The target is a CULT domain-containing protein from Pseudomonadota.

Target sequence: MLFFDPHREAERRQSQLAQAQPKEEREKRLFCAACKQPVTHQDERIAVAGGHEHRCANPHGLSFRIGCFRDAAGCAAVGAATIEYTWFQGYAWRIAVCAHCRAHLGWRFEADAERFHGLIVDRLTSIGPARGS

Starting minibinder sequence: SEEIEEELKRRIKAILDSLEDNLSPGAKSYAELIKELLDVGQDNLEEVAENFVSPVLASLEGKDDEKSREIREKLEEVKSLVEEFVERVRRRR

The two are predicted to dock like this:
């Protein structure tokens, strides 16, 4: 009559998830391309204004390919927030730099209680610091 | 050669300081970052300098008064001095 044990099935499912999570999360880190310090994580990617990636240009045609991230713990902000030439209507921005080497990584965008980082994707790498052999 | 690099830093900082009263908040933030990167000798200083210069030039588009000309000349000088500084830092490596 009963051919299924829900307790055994739940235990197998939990065991499989637990074994995969730590390794998978370590492989999802994003680093500063200049100094290889951690900046953010692929799980922090979000969509803003219809997409994660945007090609944005400043008034003189400098163009950046940016990705939107909810949080970027490896960034520090520079200067005061301003709406001047913002690419995301309703958001002020501040310069975002690598907290370690100060390389310019993008901008922190702020609106009321909401914020995100627009990071220049070419200045991030999934290849971290050299590991011991 | 390091004495020349220090003189370049001083000249760049002096020009940025002379511009301060004419800078928007965003431009002030880029100017602040330029000063930090000069002290560290960071390779991407040229990119930051372009992010400083381009918006200020855009804000001056169509203006031809004496103040606007003076600011353009200072921006050109900053760009040139940063290029020279970065070149010298790269040659030391």
């Amino acid at each position: 009559m009963l051919f299924f044990d829900p307790h055994r099935e739940a235990e197998r499912r939990q065991s499989q998830l637990a074994q995969a999570q730590p390794k998978e999360e370590r492989e999802k880190r994003l680093f500063c391309a200049a100094c290889k310090q951690p900046v953010t994580h692929q799980d922090e990617r979000i969509a803003v204004a219809g997409g994660h990636e945007h090609r944005c240009a400043n008034p003189h045609g400098l163009s950046f390919r940016i990705g939107c991230f909810r949080d970027a713990a490896g960034c520090a902000a520079v200067g005061a927030a301003t709406i001047e030439y913002t690419w995301f209507q309703g958001y002020a921005w501040r310069i975002a730099v690598c907290a370690h080497c100060r390389a310019h990584l993008g901008w922190r965008f702020e609106a009321d209680a909401e914020r995100f980082h627009g990071l220049i994707v070419d200045r991030l790498t999934s290849i971290g610091p050299a590991r011991g052999s | 050669s390091e004495e020349i690099e220090e003189e370049l830093k001083r000249r760049i900082k002096a020009i940025l300081d002379s511009l301060e009263d004419n800078l928007s908040p965003g431009a002030k933030s880029y100017a602040e970052l330029i000063k930090e990167l000069l002290d560290v000798g960071q390779d991407n200083l040229e990119e930051v300098a372009e992010n400083f210069v381009s918006p200020v030039l855009a804000s001056l588009e169509g203006k031809d008064d004496e103040k606007s000309r003076e600011i353009r000349e200072k921006l050109e000088e900053v760009k040139s001095l940063v290029e020279e500084f970065v070149e010298r830092v790269r040659r030391r490596r």

All structures and outcomes here are model predictions, and none has been tested by experiment.

In the first trial, E47G with S59M raises predicted binding, and the pair enters the working design. Glycine gives up the salt bridge between binder Glu47 and target Arg123, while Met59 only grazes target Tyr85. Binder Asn51 gains a hydrogen bond to target Asn58. The salt bridge appears dispensable, though neither mutation can be credited alone.

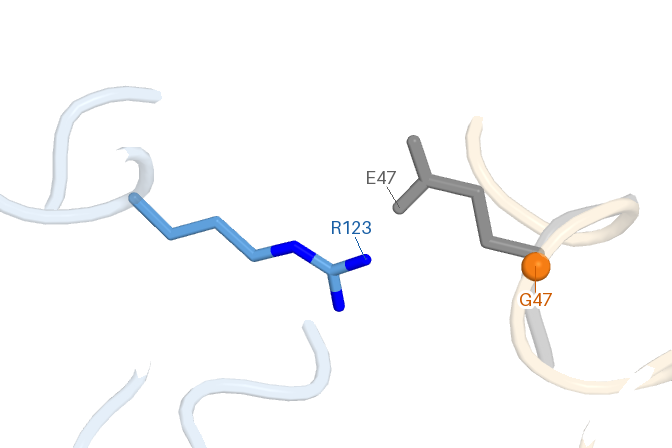
E47G beside target Arg123, with the old side chain gray, the new one orange and target residues blue. These views use one predicted model apiece and draw its polar contacts as dashes; only those that persist from model to model count as bonds in the text.

According to the prediction, combining Y30R, A58I and M59F makes the binder far worse at holding the target, with no reliable bound arrangement. In the working design, Tyr30 on helix 2 lies against target Trp93 and Ile95 and hydrogen-bonds to Trp107, and the backbone of binder Ala58 bonds to target His60. Arginine plausibly suits that hydrophobic patch poorly, but the bulkier residues at 58 and 59 may also contribute.

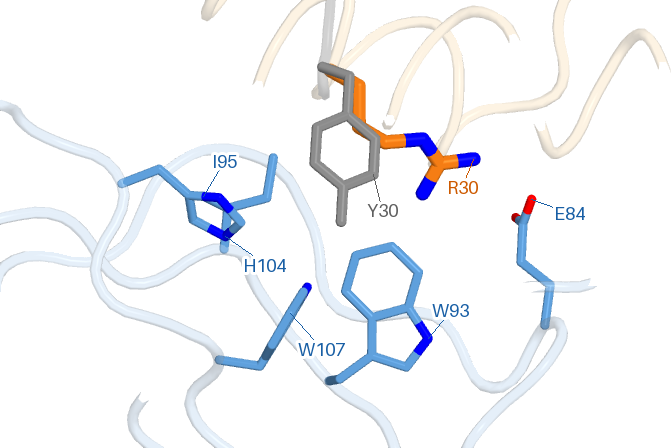
Y30R laid onto the earlier pose, with target Trp93, Ile95 and Trp107.

The N51Q variant is predicted to be a weaker binder. Asn51 on helix 3 hydrogen-bonds to target Asn58 and His104. The longer glutamine keeps the His104 bond and reaches target Phe64, but loses Asn58, and binder Pro55 no longer rests on target Tyr85. The shorter amide seems better matched to this spacing.

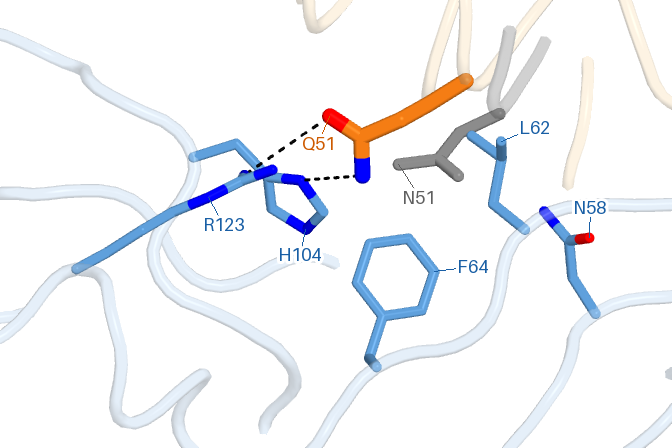
N51Q among target Asn58, Phe64 and His104.

For V40I, the model expects binding to rise, and Ile40 joins the working design. Val40 on helix 2 has no consistent contact, whereas isoleucine reaches target Arg102. Its extra carbon probably helps cover the nonpolar stretch of the arginine side chain.

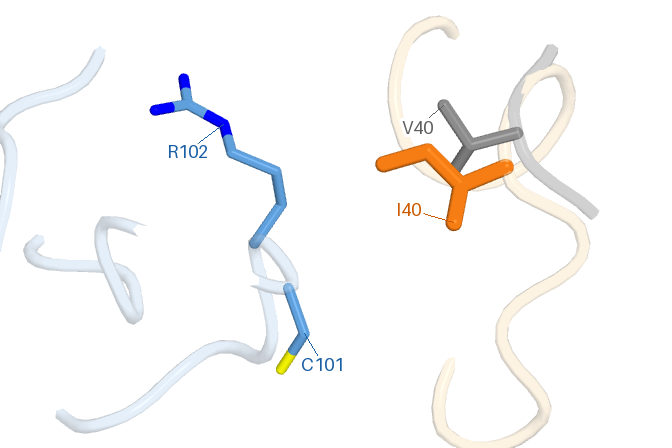
V40I beside target Cys101 and Arg102.

Here G26Y, A27Y and L57S together sharply lower predicted binding. Tyr26 keeps the glycine's backbone bond to target Glu84 and adds contacts with target Asn58, Pro59, Tyr85 and Trp93. Tyr27 engages target His60, which binder position 57 releases on becoming serine. The binder shifts, and its Tyr30, Glu32 and Glu50 come away from target Trp93, Val78 and Leu62, respectively. The new aromatic contacts seem to come at the expense of the established fit.

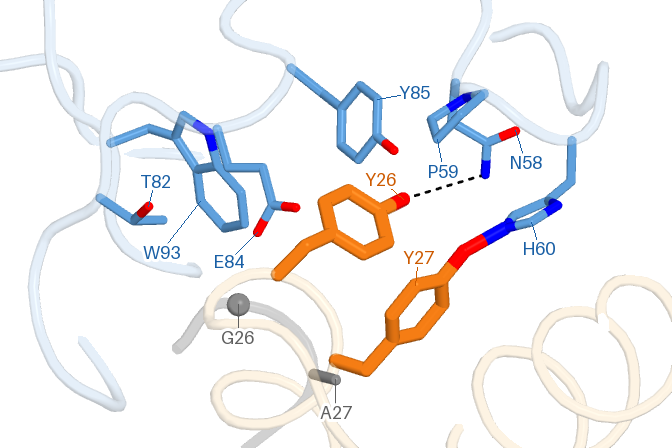
G26Y and A27Y near target His60, Glu84, Tyr85 and Trp93.

The prediction is that V48T makes the binder worse at holding the target. Val48 on helix 3 lightly touches target His104, and threonine, similar in shape but polar, keeps no regular contact. So small a contact hardly explains the result, although a nonpolar side chain may be preferred here.

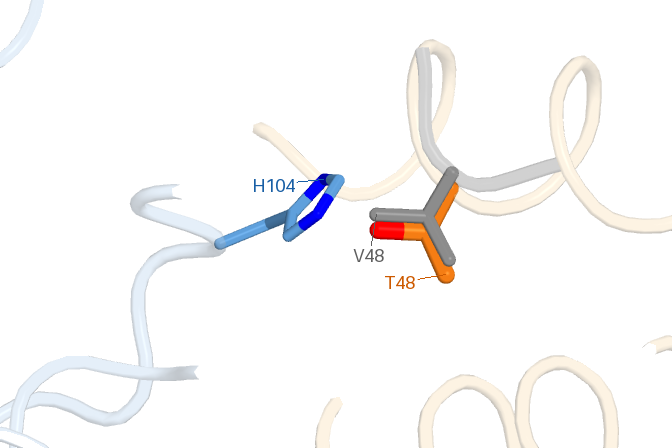
V48T beside target His104.

The variant carrying E36Y and S54L is judged a much poorer binder by the model, which cannot place it with confidence. Binder Glu36 ordinarily lies along target Arg102 and forms a salt bridge with it, which neutral tyrosine cannot do. Leucine may also crowd target His60, where the small binder Ser54 sits. The two effects cannot be separated.

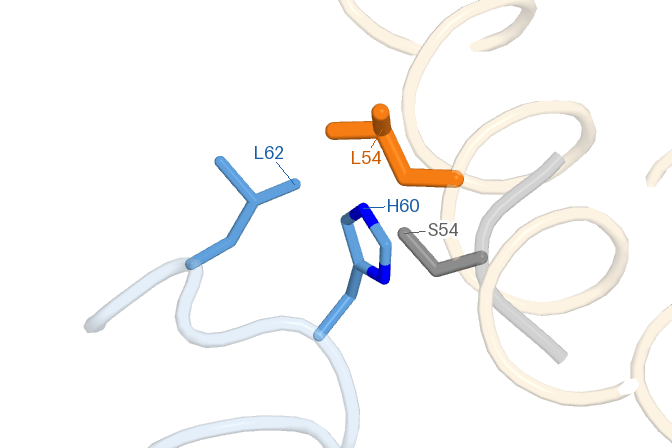
S54L near target His60 and Leu62.

With G26N and E50Y, binding is expected to fall steeply, and no dependable pose emerges. Binder Gly26 brings its backbone close enough to bond to target Glu84, and binder Glu50 rests on target Leu62. Added bulk at either site could disturb the fit.

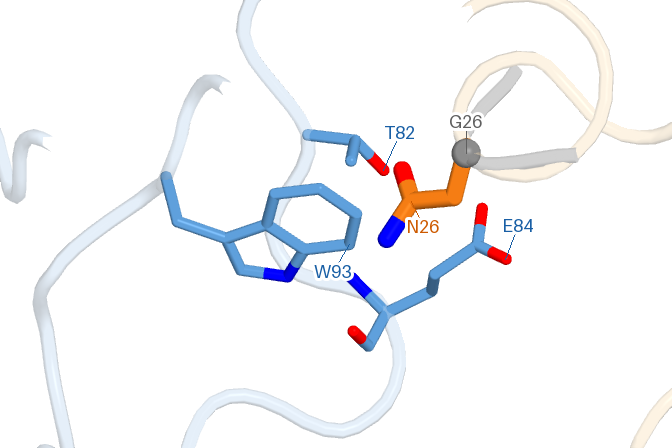
G26N laid onto the earlier pose, with target Thr82, Glu84 and Trp93.

Pairing L33K with E50L greatly lowers predicted binding and leaves the pose uncertain. Binder Leu33 sits against Val78 and Val97 on the target's strands. Lysine would bring a charge onto this nonpolar surface, a likely penalty, although replacing binder Glu50 beside target Leu62 may matter too.

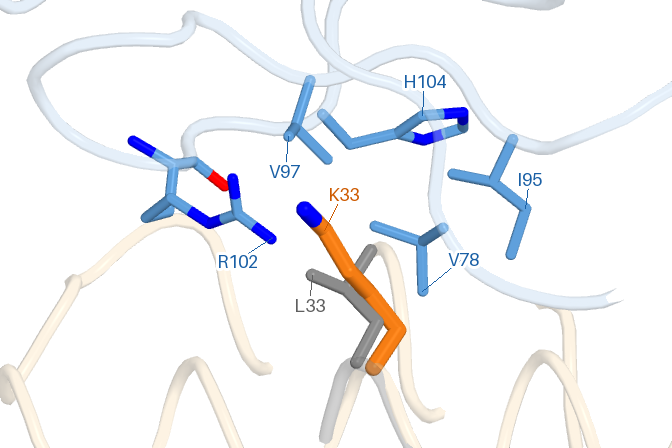
L33K laid onto the earlier pose, with target Val78, Ile95 and Val97.

According to the model, P25H with E36K leaves the binder far less able to hold the target. His25 gains a backbone bond to target Glu84, which the proline only brushed. Lys36, however, loses both the salt bridge and the packing with target Arg102 and merely skims target Val78. Reversing the charge beside an arginine is the likelier cause.

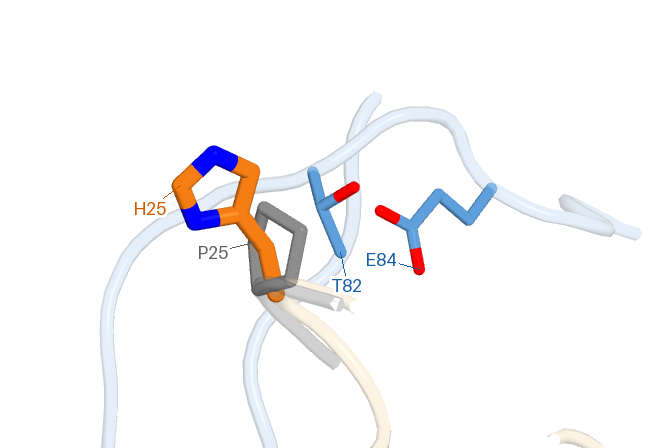
P25H beside target Thr82 and Glu84.

For the Y30F and E36R variant, the computed verdict is a severely impaired binder with no trustworthy pose. Phenylalanine keeps the ring of binder Tyr30 but lacks the hydroxyl for bonding to target Trp107, and Arg36 sets a positive charge against target Arg102. Every replacement of Glu36 so far accompanies a large drop, though always alongside another mutation.

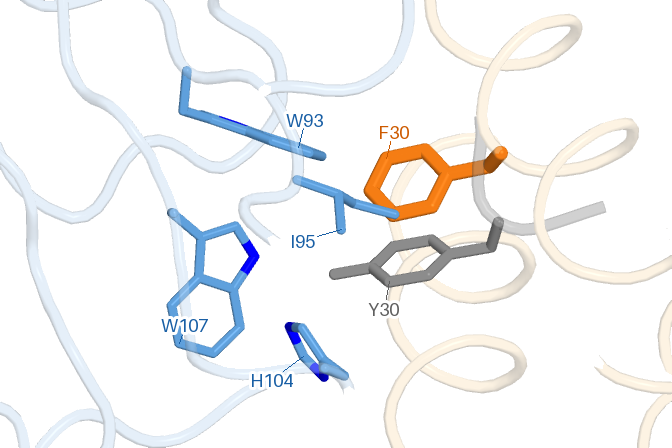
Y30F among target Trp93, Ile95 and Trp107.

For Q42H, the model expects binding to hold, and the working design keeps Gln42. This loop glutamine hydrogen-bonds to the backbone of target Cys101, whereas histidine lies against Cys101 and Ala103. Binder Asn44 gains a bond to the backbone of target His104, while binder Leu33 loses target Val78. The exchanges appear to balance.

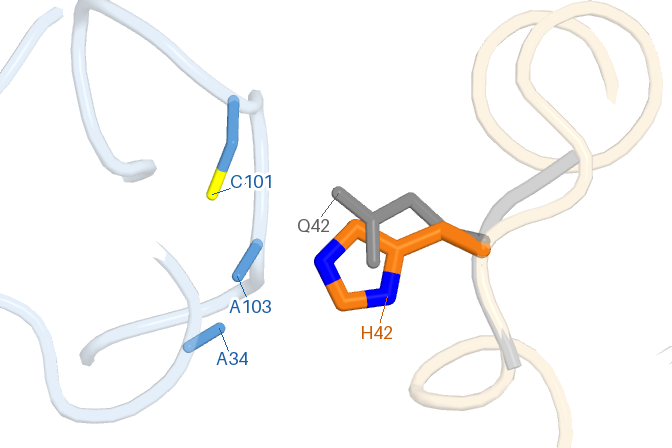
Q42H beside target Cys101 and Ala103.

Here P25E, P55Y and M59S raise predicted binding, and all are carried forward. Pro55 on helix 3 only grazes target Tyr85, but tyrosine nestles against target Pro59, Glu84, Tyr85 and Trp93. Binder Asn44 and Ser54 gain hydrogen bonds to the target's His104 backbone and Asn58, respectively, while binder Glu50 leaves target Leu62. Glu25 makes only glancing contacts, and position 59, serine once more, has no steady partner. The ring filling an aromatic patch is the probable source of the gain, but no variant isolates it.

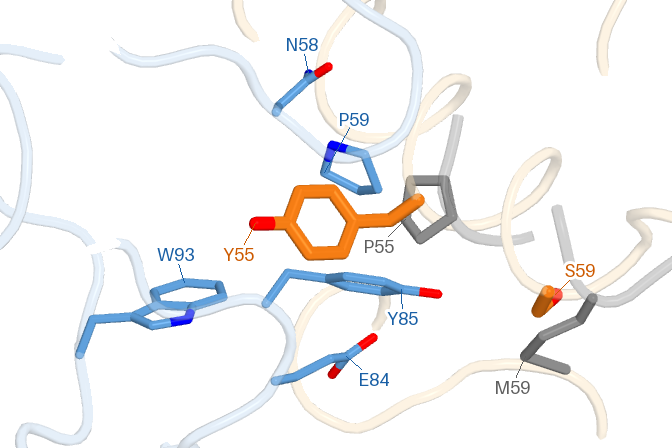
P55Y and M59S near target Pro59, Glu84, Tyr85 and Trp93.

By the prediction, S24I, L37M and S54A make the binder about equally good at holding the target, so the working design stands. Ile24 replaces a hydrogen bond to target Glu84 with packing, Met37 trades target Arg102 for Ala103, and Ala54 stays on target His60 but loses the Asn58 bond. Binder Glu25 draws closer to target Ala80, Thr82 and Glu84, while binder Tyr55 loses Glu84 and binder Asn44 stops packing against target Ala103. Neither serine hydroxyl seems essential in this combination.

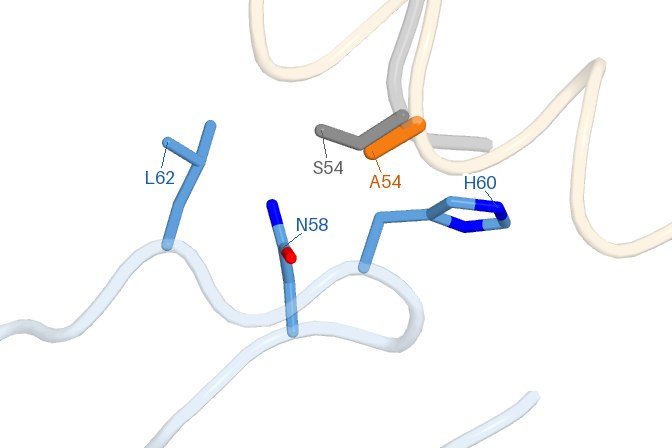
S54A near target Asn58, His60 and Leu62.

The variant with G26V and Y55I is predicted to be a far weaker binder. Val26 meets target Thr82 and Trp93 but loses the backbone bond to Glu84, and Ile55 keeps none of the tyrosine's contacts. Hydrogen bonds from binder Ser24, Asn44 and Asn51 also disappear, suggesting a disturbance across the interface to which either mutation could contribute.

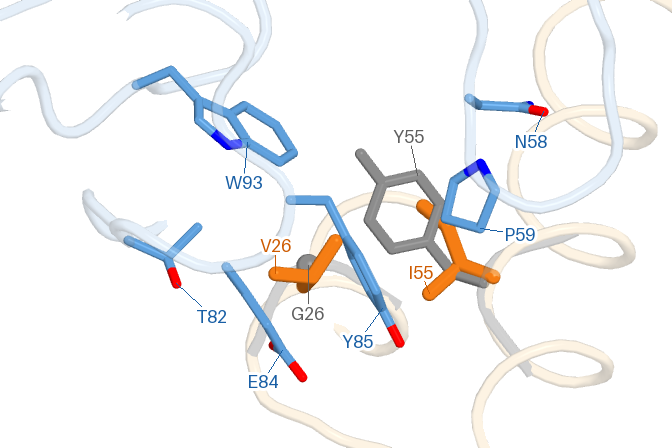
Y55I and G26V near target Thr82, Glu84, Tyr85 and Trp93.

For G26D with E32A, the model expects binding to fall sharply and finds no convincing pose. Aspartate adds bulk and negative charge where binder Gly26 approaches the acidic target Glu84, and alanine shortens the side chain that rests on target Val78. Either could hurt, though the result fits the other trials that replace this glycine.

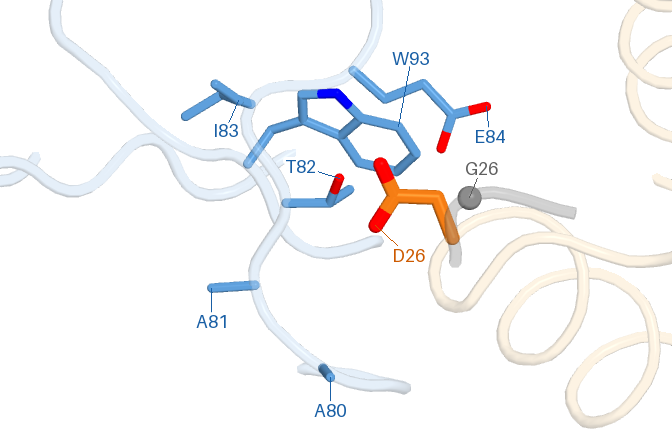
G26D laid onto the earlier pose, with target Thr82, Glu84 and Trp93.

The best design is the working design reached with P25E, P55Y and M59S. It differs from the start by P25E, V40I, E47G and P55Y, is predicted to bind far better, and has a confidently modelled interface.

Final sequence: SEEIEEELKRRIKAILDSLEDNLSEGAKSYAELIKELLDIGQDNLEGVAENFVSYVLASLEGKDDEKSREIREKLEEVKSLVEEFVERVRRRR

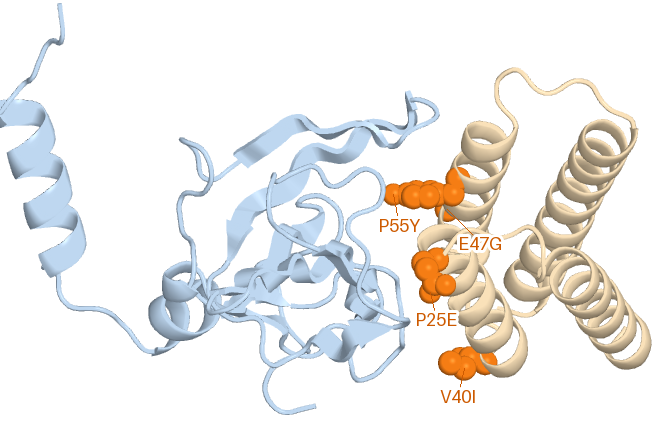
The final complex, with the target pale blue, the binder pale orange and side chains that differ from the start as orange spheres.

On binder helix 2, the predictions favor glycine at 26 for a close approach to target Glu84, tyrosine at 30 for target Trp93, Ile95 and Trp107, and a nonpolar residue such as leucine at 33 for target Val78 and Val97. Target Arg102 is best served by an acidic residue at binder position 36, with nonpolar support from Leu37 and Ile40.

On helix 3, they favor valine at 48 near target His104, asparagine at 51 for target Asn58, a small residue at 54 beside target His60, and tyrosine at 55 against target Pro59, Tyr85 and Trp93. Binder positions 24, 37 and 42 tolerate the alternatives tried, and the salt bridge to target Arg123 appears unnecessary.

The predictions argue against any side chain at binder position 26, loss or reversal of the charge at 36, positive charges at 30 or 33, threonine at 48, glutamine at 51 and loss of the ring at 55. The preferences at 40, 48 and 51 rest on single mutations, while those drawn from combined mutations are less certain.